A binder for this site had to hold on to a surface with few large side chains to grip. The target was a cupin type-2 domain-containing protein from Rhodobacterales, and the site combined short lengths of strand with loops. It presented prolines, threonines, valines and a glycine, along with a methionine, a histidine, a glutamine and two glutamates. The chemical problem was to cover its small nonpolar patches without leaving the neighboring backbone and polar groups cut off from water.

Target sequence: MIRAAAALAVLWTGAAAADDSYPPLDVLLQTTTTILGQPIAYPGGQAQITAAIVTMQPGQKTGWHDHDAPLFAYILEGEITVDYGPHGTKTYRTGDALVEALGSRHNGENTGDAPMRLLAVFAGAEGTPNTVPE

Starting binder, a 64-residue miniprotein: DAELLARVKDPADRRRLASLLRRKNRISRRLEAARDGSMPMRDVMKASYRRAKIMGEILAILNQ

The two are predicted to dock like this:
Amino acid sequence: MIRAAAALAVLWTGAAAADDSYPPLDVLLQTTTTILGQPIAYPGGQAQITAAIVTMQPGQKTGWHDHDAPLFAYILEGEITVDYGPHGTKTYRTGDALVEALGSRHNGENTGDAPMRLLAVFAGAEGTPNTVPE
Amino acid sequence: DAELLARVKDPADRRRLASLLRRKNRISRRLEAARDGSMPMRDVMKASYRRAKIMGEILAILNQ
């Protein structure tokens, strides 16, 4: 429990709260915008969830790409630094959750000295690419 | 899928659908075989992109 701001765990009222019949949530992320502040929009058509584990060795890069579907990512171990071009860079580490940039090119690199693993969940649609490579 | 092909009356569209289904299935097998990490990340992205585009073309034929 956090002492100074108090009551968060029992009254984590800024996050999802549960009634007596539902287990407490440890909310990792709730957002309407991507890490670049873009509105999140799901593609039309038949919904298709793709969940995958991405593993990157030290120094490995994704290459420049963008996404046509919202991507939730959760860093399971290690770190990844993402170059958003004119929007700068950001490093994500174990325990970080994000919704990645939509329609804006970016390039990820494992800038740590150990393997990086993340959970990637695309909220996509059949026939719509999740990732558009350069 | 013989059933999907039978739904498409135009012979040219039916031939295109057959070709698209074969290509989609080939890419799917390649991606499945690469689950051991043998394919470079960039190539996995390209294959996945191509398969999704093919699926879009398939849906366009089936929904006309």

Every structure and every effect on binding described here came from computational prediction, and none was measured.

The starting binder met the target through its third helix. At one end, Met41 lay against the target's Met56 and Thr62, and Met45 against its Thr62, His65 and Thr131. In the middle, Lys46 touched the target's Pro133, Tyr49 spanned Pro129, Val132 and Pro133, and Ala52 and Lys53 both met Pro129. Farther along, Met55 rested on the target's Gly127 and Leu59 on its Glu126. Each design was made from, and compared with, the best one up to that point, called the parent.

With p.Leu59Thr, predicted binding was greatly reduced. The parent's leucine had packed against the target's Glu126, but the variant gave no reliable complex from which to read new contacts. Threonine is shorter, more polar and less at home in a helix, so it may have failed to cover the nonpolar stem of the glutamate. The starting binder remained the parent.

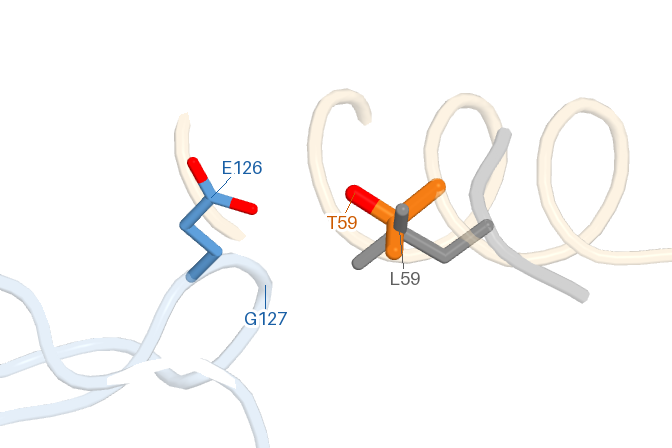
The p.Leu59Thr substitution near the target's Glu126 and Gly127, with the old side chain in gray, the new one in orange and target residues in blue. The close-ups each come from a single predicted structure, whose polar contacts are dashed; the text follows the consensus of the predictions, so the two can differ.

The p.Lys46Trp design was superior by the score. Tryptophan lay against the target's Pro133, as lysine had, and the binder's Met45 now reached that proline too. A flat aromatic ring can stack on a proline ring and cover more of it than a flexible lysine chain can, which probably accounted for the gain. This design became the parent.

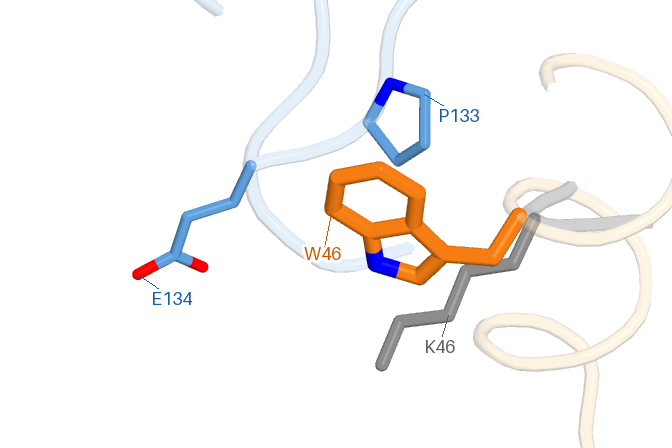
The p.Lys46Trp substitution beside the target's Pro133 and Glu134.

The pair p.Lys53Glu + p.Leu59Arg was predicted to impair binding severely. Lys53 had packed on the target's Pro129 and Leu59 on its Glu126, and with both replaced the binder could not be placed with confidence. An arginine near a glutamate might have promised a salt bridge, but no benefit was evident. Losing Leu59 had already been costly, although the charge reversal at position 53 could also have contributed. Neither substitution was kept.

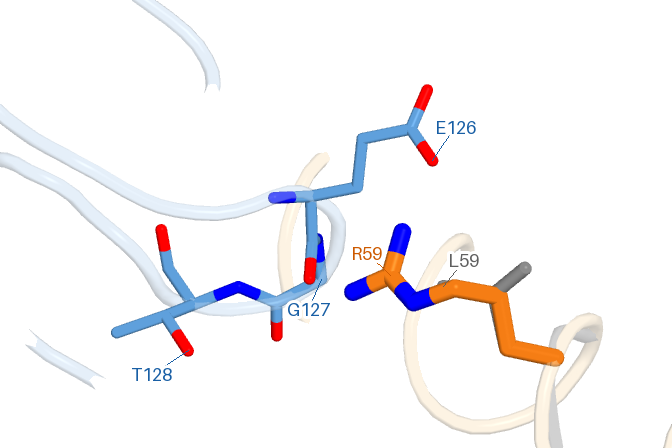
The p.Leu59Arg substitution, with the variant laid onto the parent's pose, near the target's Glu126, Gly127 and Thr128.

Introducing p.Gly56Asp was expected to hurt badly. The binder's Gly56 had only grazed the target's Gly127, and the aspartate variant had no dependable binding pose. Where a helix passes this close to a loop backbone, a carboxylate may find too little room and too little water, and the nearby target Glu126 could have repelled it as well. The parent was retained.

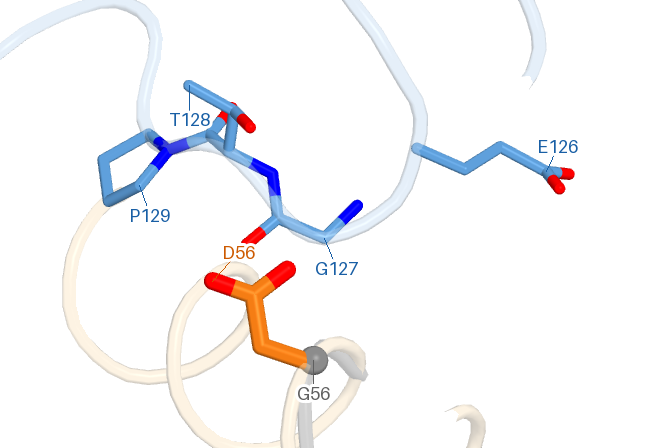
The p.Gly56Asp substitution, with the variant overlaid on the parent's pose, beside the target loop from Glu126 to Pro129.

Predicted binding was improved by p.Met55Gln + p.Gly56Ala. Gln55 kept the methionine's contact with the target's Gly127 and added one with Glu126, while Ala56 turned a marginal touch on Gly127 into steady packing. Glutamine plausibly suited the polar loop, and alanine could both fill a small gap and stabilize the helix better than glycine. The credit could not be divided between them, and both were carried forward in the new parent.

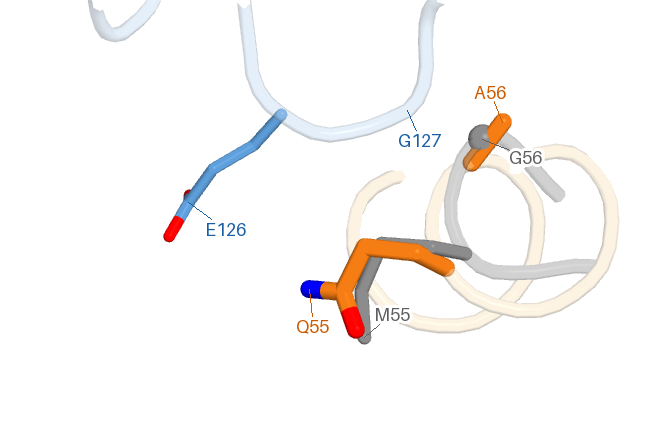
The p.Met55Gln + p.Gly56Ala substitutions next to the target's Glu126 and Gly127.

After p.Arg42Gln, predicted binding was essentially unchanged. Arg42 had made no consistent contact with the target, whereas the glutamine formed a hydrogen bond to the backbone of the target's Trp64. An exposed hydrogen bond often just replaces one made with water, which may be why this one brought no clear advantage. The substitution was not adopted.

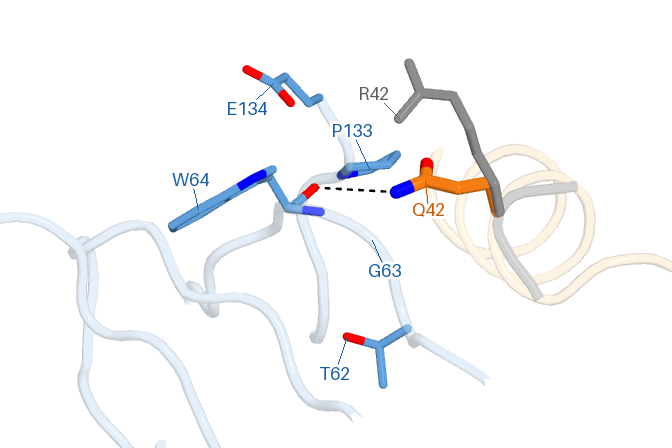
The p.Arg42Gln substitution with the target's Thr62, Gly63, Trp64, Pro133 and Glu134.

The p.Met41Leu design was about level with the parent by the score. Methionine had reached the target's Met56, Gln60 and Thr62, while leucine touched only Thr62, and the binder's Met45 lost its own contact with that threonine. Since these losses cost nothing obvious, the contacts at this end of the helix appeared to be of secondary importance. Met41 stayed in the parent.

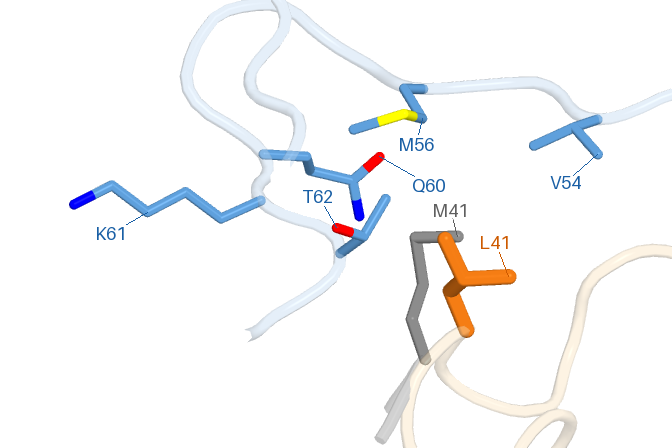
The p.Met41Leu substitution among the target's Val54, Met56, Gln60, Lys61 and Thr62.

The substitution p.Leu59Tyr was predicted to impair binding sharply. In place of leucine's packing on the target's Glu126, the tyrosine left no trustworthy model of the complex. A small polar residue, a long charged one (in a pair) and a large aromatic had now all fared badly here. That pattern suggested a need for leucine's moderate size and aliphatic shape, and the leucine was kept.

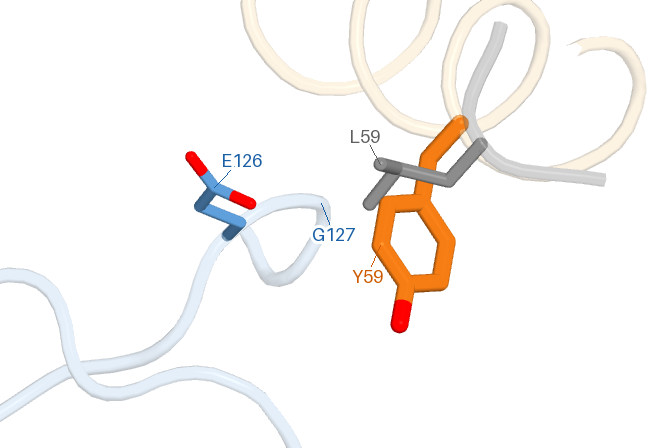
The p.Leu59Tyr substitution near the target's Glu126 and Gly127.

The p.Tyr49Leu design was far inferior by the score. Tyrosine had bridged the target's Pro129, Val132 and Pro133, and with leucine the binding arrangement became uncertain. Hydrophobic character alone was evidently insufficient. The likely explanation was that leucine lacked the reach and flat face needed to lie across both prolines and the valine. The parent did not change.

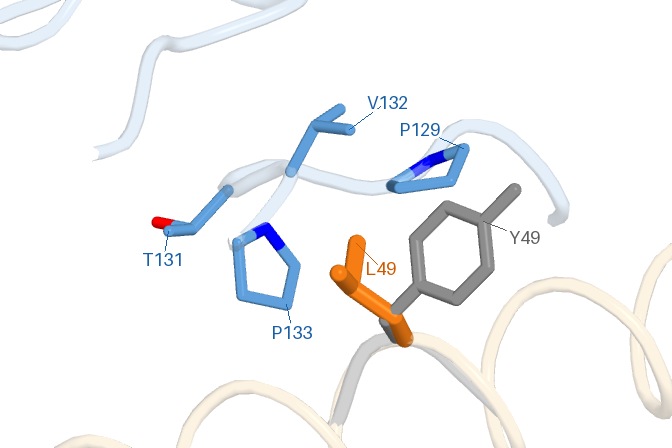
The p.Tyr49Leu substitution, with the variant placed on the parent's pose, facing the target's Pro129, Thr131, Val132 and Pro133.

With p.Tyr49Asp, predicted binding was heavily reduced. The same tyrosine contacts with the target's Pro129, Val132 and Pro133 were at stake, and again no convincing pose emerged. Aspartate lacks a ring, as leucine does, and would also have brought a charge to a nonpolar patch. Together the two designs pointed to the aromatic side chain as an anchor, and Tyr49 was retained.

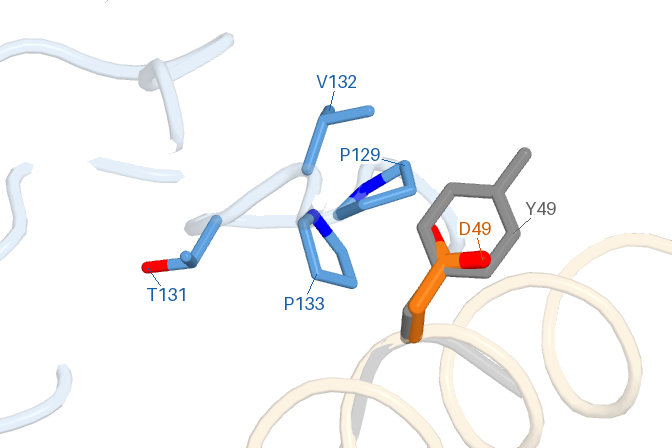
The p.Tyr49Asp substitution, with the variant superposed on the parent's pose, opposite the target's Pro129, Thr131, Val132 and Pro133.

Combining p.Trp46Gln + p.Tyr49Leu was expected to hurt a great deal. It removed both aromatic rings that had lain against the target's Pro133, including the one that extended to Pro129 and Val132, and the complex could no longer be modelled reliably. Because p.Tyr49Leu had been highly damaging alone, this design said little about glutamine at position 46. The pair was discarded.

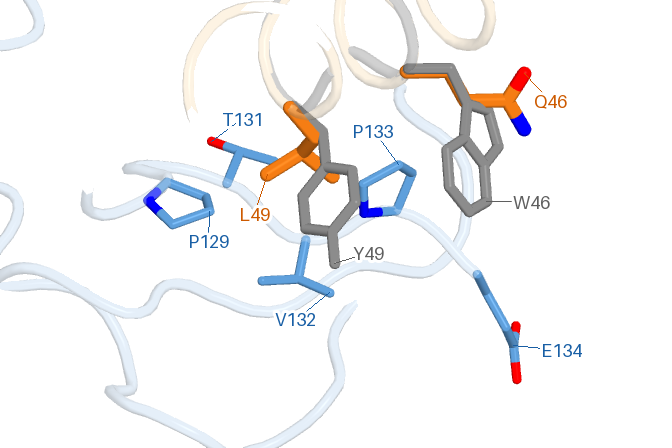
The p.Trp46Gln + p.Tyr49Leu substitutions, with the variant laid onto the parent's pose, near the target's Pro129, Thr131, Val132, Pro133 and Glu134.

The substitution p.Ser48Asp was predicted to improve binding. Neither serine nor aspartate made a lasting contact with the target, and the only change at the interface was that the binder's Met45 left the target's Thr62. The contacts therefore did not explain the gain. One untested possibility was that aspartate steadied this strongly basic binder, perhaps through its own Arg51 a helical turn away. This design became the parent.

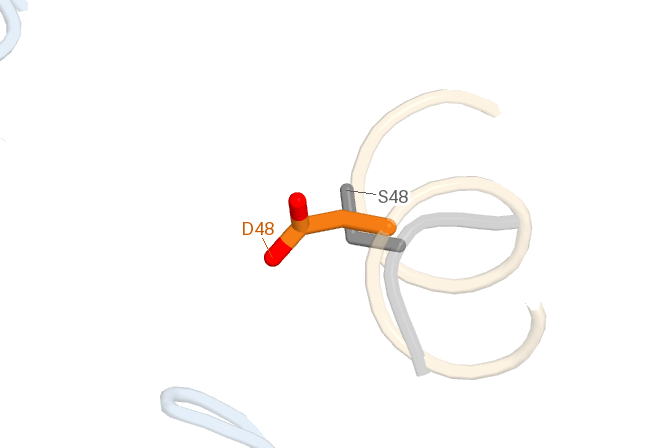
The p.Ser48Asp substitution, with no target residue close enough to be drawn.

Predicted binding was reduced by p.Met45Val. Methionine had stretched between the target's His65 and Pro133. Valine kept Pro133 and touched Thr131 but lost His65, and the binder's Trp46 gave up a contact it had been making with the target's Glu134. The short, branched side chain probably could not span the same gap, and its lower helix propensity may have added to the cost. Met45 was kept.

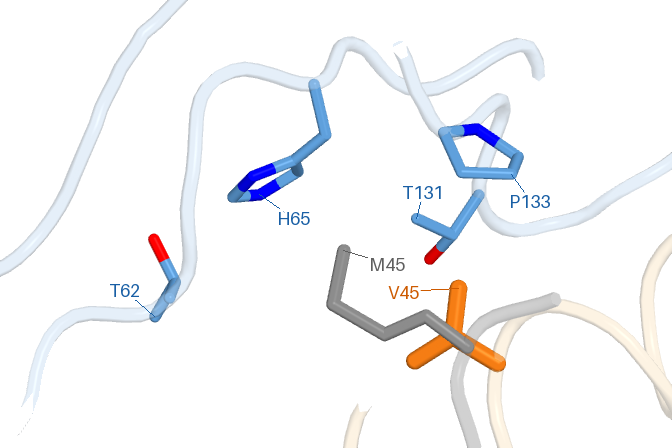
The p.Met45Val substitution with the target's Thr62, His65, Thr131 and Pro133.

The p.Met41Leu + p.Ala56Leu design was markedly inferior by the score. Leu41 held the target's Thr62 but lost its Met56, while the binder's Leu56 only brushed Gly127, on which alanine had packed steadily. Since p.Met41Leu had been neutral in an earlier parent, suspicion fell mainly on p.Ala56Leu, though it was not tried alone. A larger side chain making poorer contact suggested a space too tight for it, in keeping with the aspartate result. The parent stood.

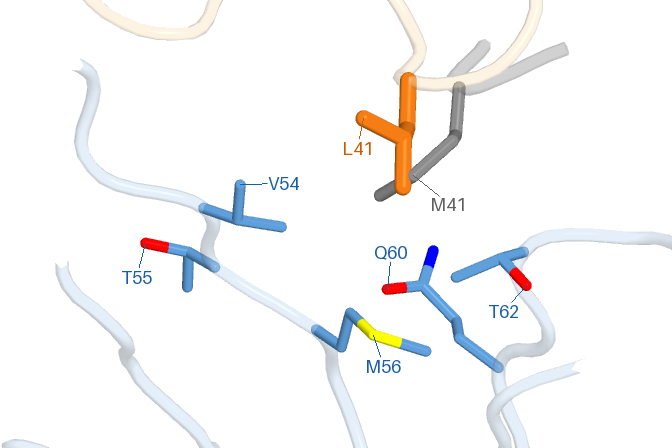
The p.Met41Leu substitution near the target's Val54, Thr55, Met56, Gln60 and Thr62.

Making p.Gln55Leu was expected to hurt. Leucine packed on the target's Glu126 and Gly127 just as glutamine had, so the contacts alone did not account for the decline. An amide may simply have been better suited than a hydrocarbon to the exposed backbone and carboxylate of this loop, although no hydrogen bond was identified. Gln55 remained.

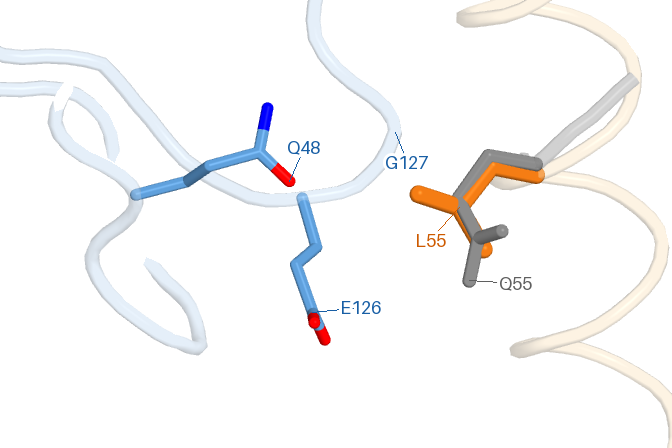
The p.Gln55Leu substitution near the target's Gln48, Glu126 and Gly127.

Under p.Trp46Phe + p.Ala52Val, predicted binding was drastically reduced. Trp46 had covered the target's Pro133 and Glu134, and Ala52 had sat against its Pro129, but the variant gave no credible pose. Phenylalanine offered a smaller ring, while valine may have crowded the proline. As the starting binder had docked with lysine at position 46, crowding seemed the likelier cause, but neither substitution was isolated. Both were dropped.

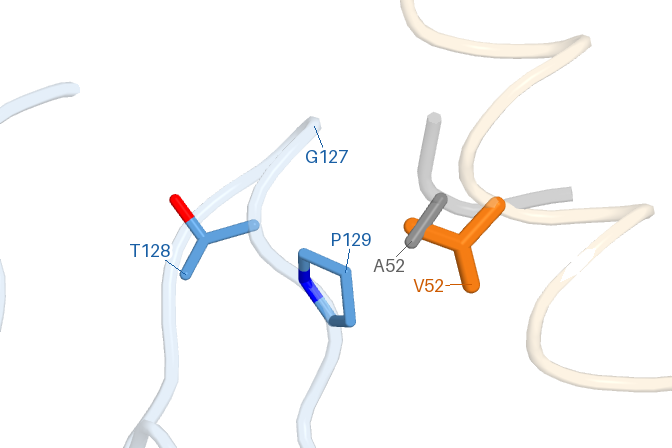
The p.Ala52Val substitution beside the target's Gly127, Thr128 and Pro129.

The best design overall carried p.Lys46Trp + p.Ser48Asp + p.Met55Gln + p.Gly56Ala. It was far superior to the starting binder by the score, and its interface was predicted with confidence.

Its sequence: DAELLARVKDPADRRRLASLLRRKNRISRRLEAARDGSMPMRDVMWADYRRAKIQAEILAILNQ

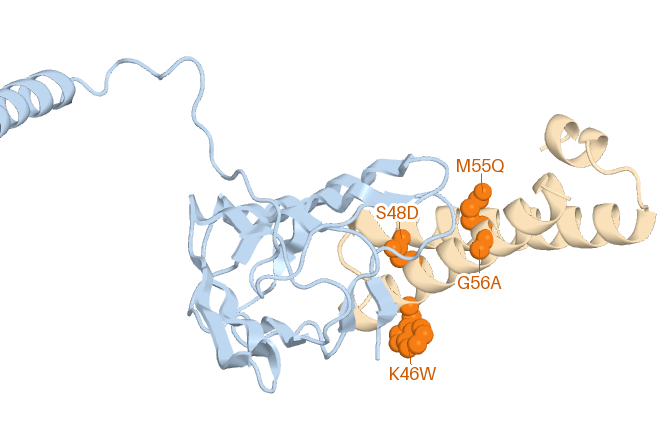
The whole final complex, with the target in pale blue, the binder in pale orange and the side chains that differ from the start as orange spheres.

The predictions favored a helix that laid aromatic rings over the target's prolines: Tyr49 across Pro129, Val132 and Pro133, and Trp46 on Pro133 and Glu134, supported by a long, flexible Met45 reaching His65. Along the target's Glu126 to Pro129 loop, they favored a close fit, with polar Gln55, small Ala56 and aliphatic Leu59. Ala52 and Lys53 also lined this loop, but had been varied only in pairs. Aspartate was preferred to serine at binder position 48, away from the target, while positions 41 and 42 tolerated the substitutions tried singly. The changes to avoid, as modelled, were losing the ring at position 49, replacing Leu59, shortening Met45, using leucine at 55, and placing charge or bulk at 56, with bulk at 52 also suspect.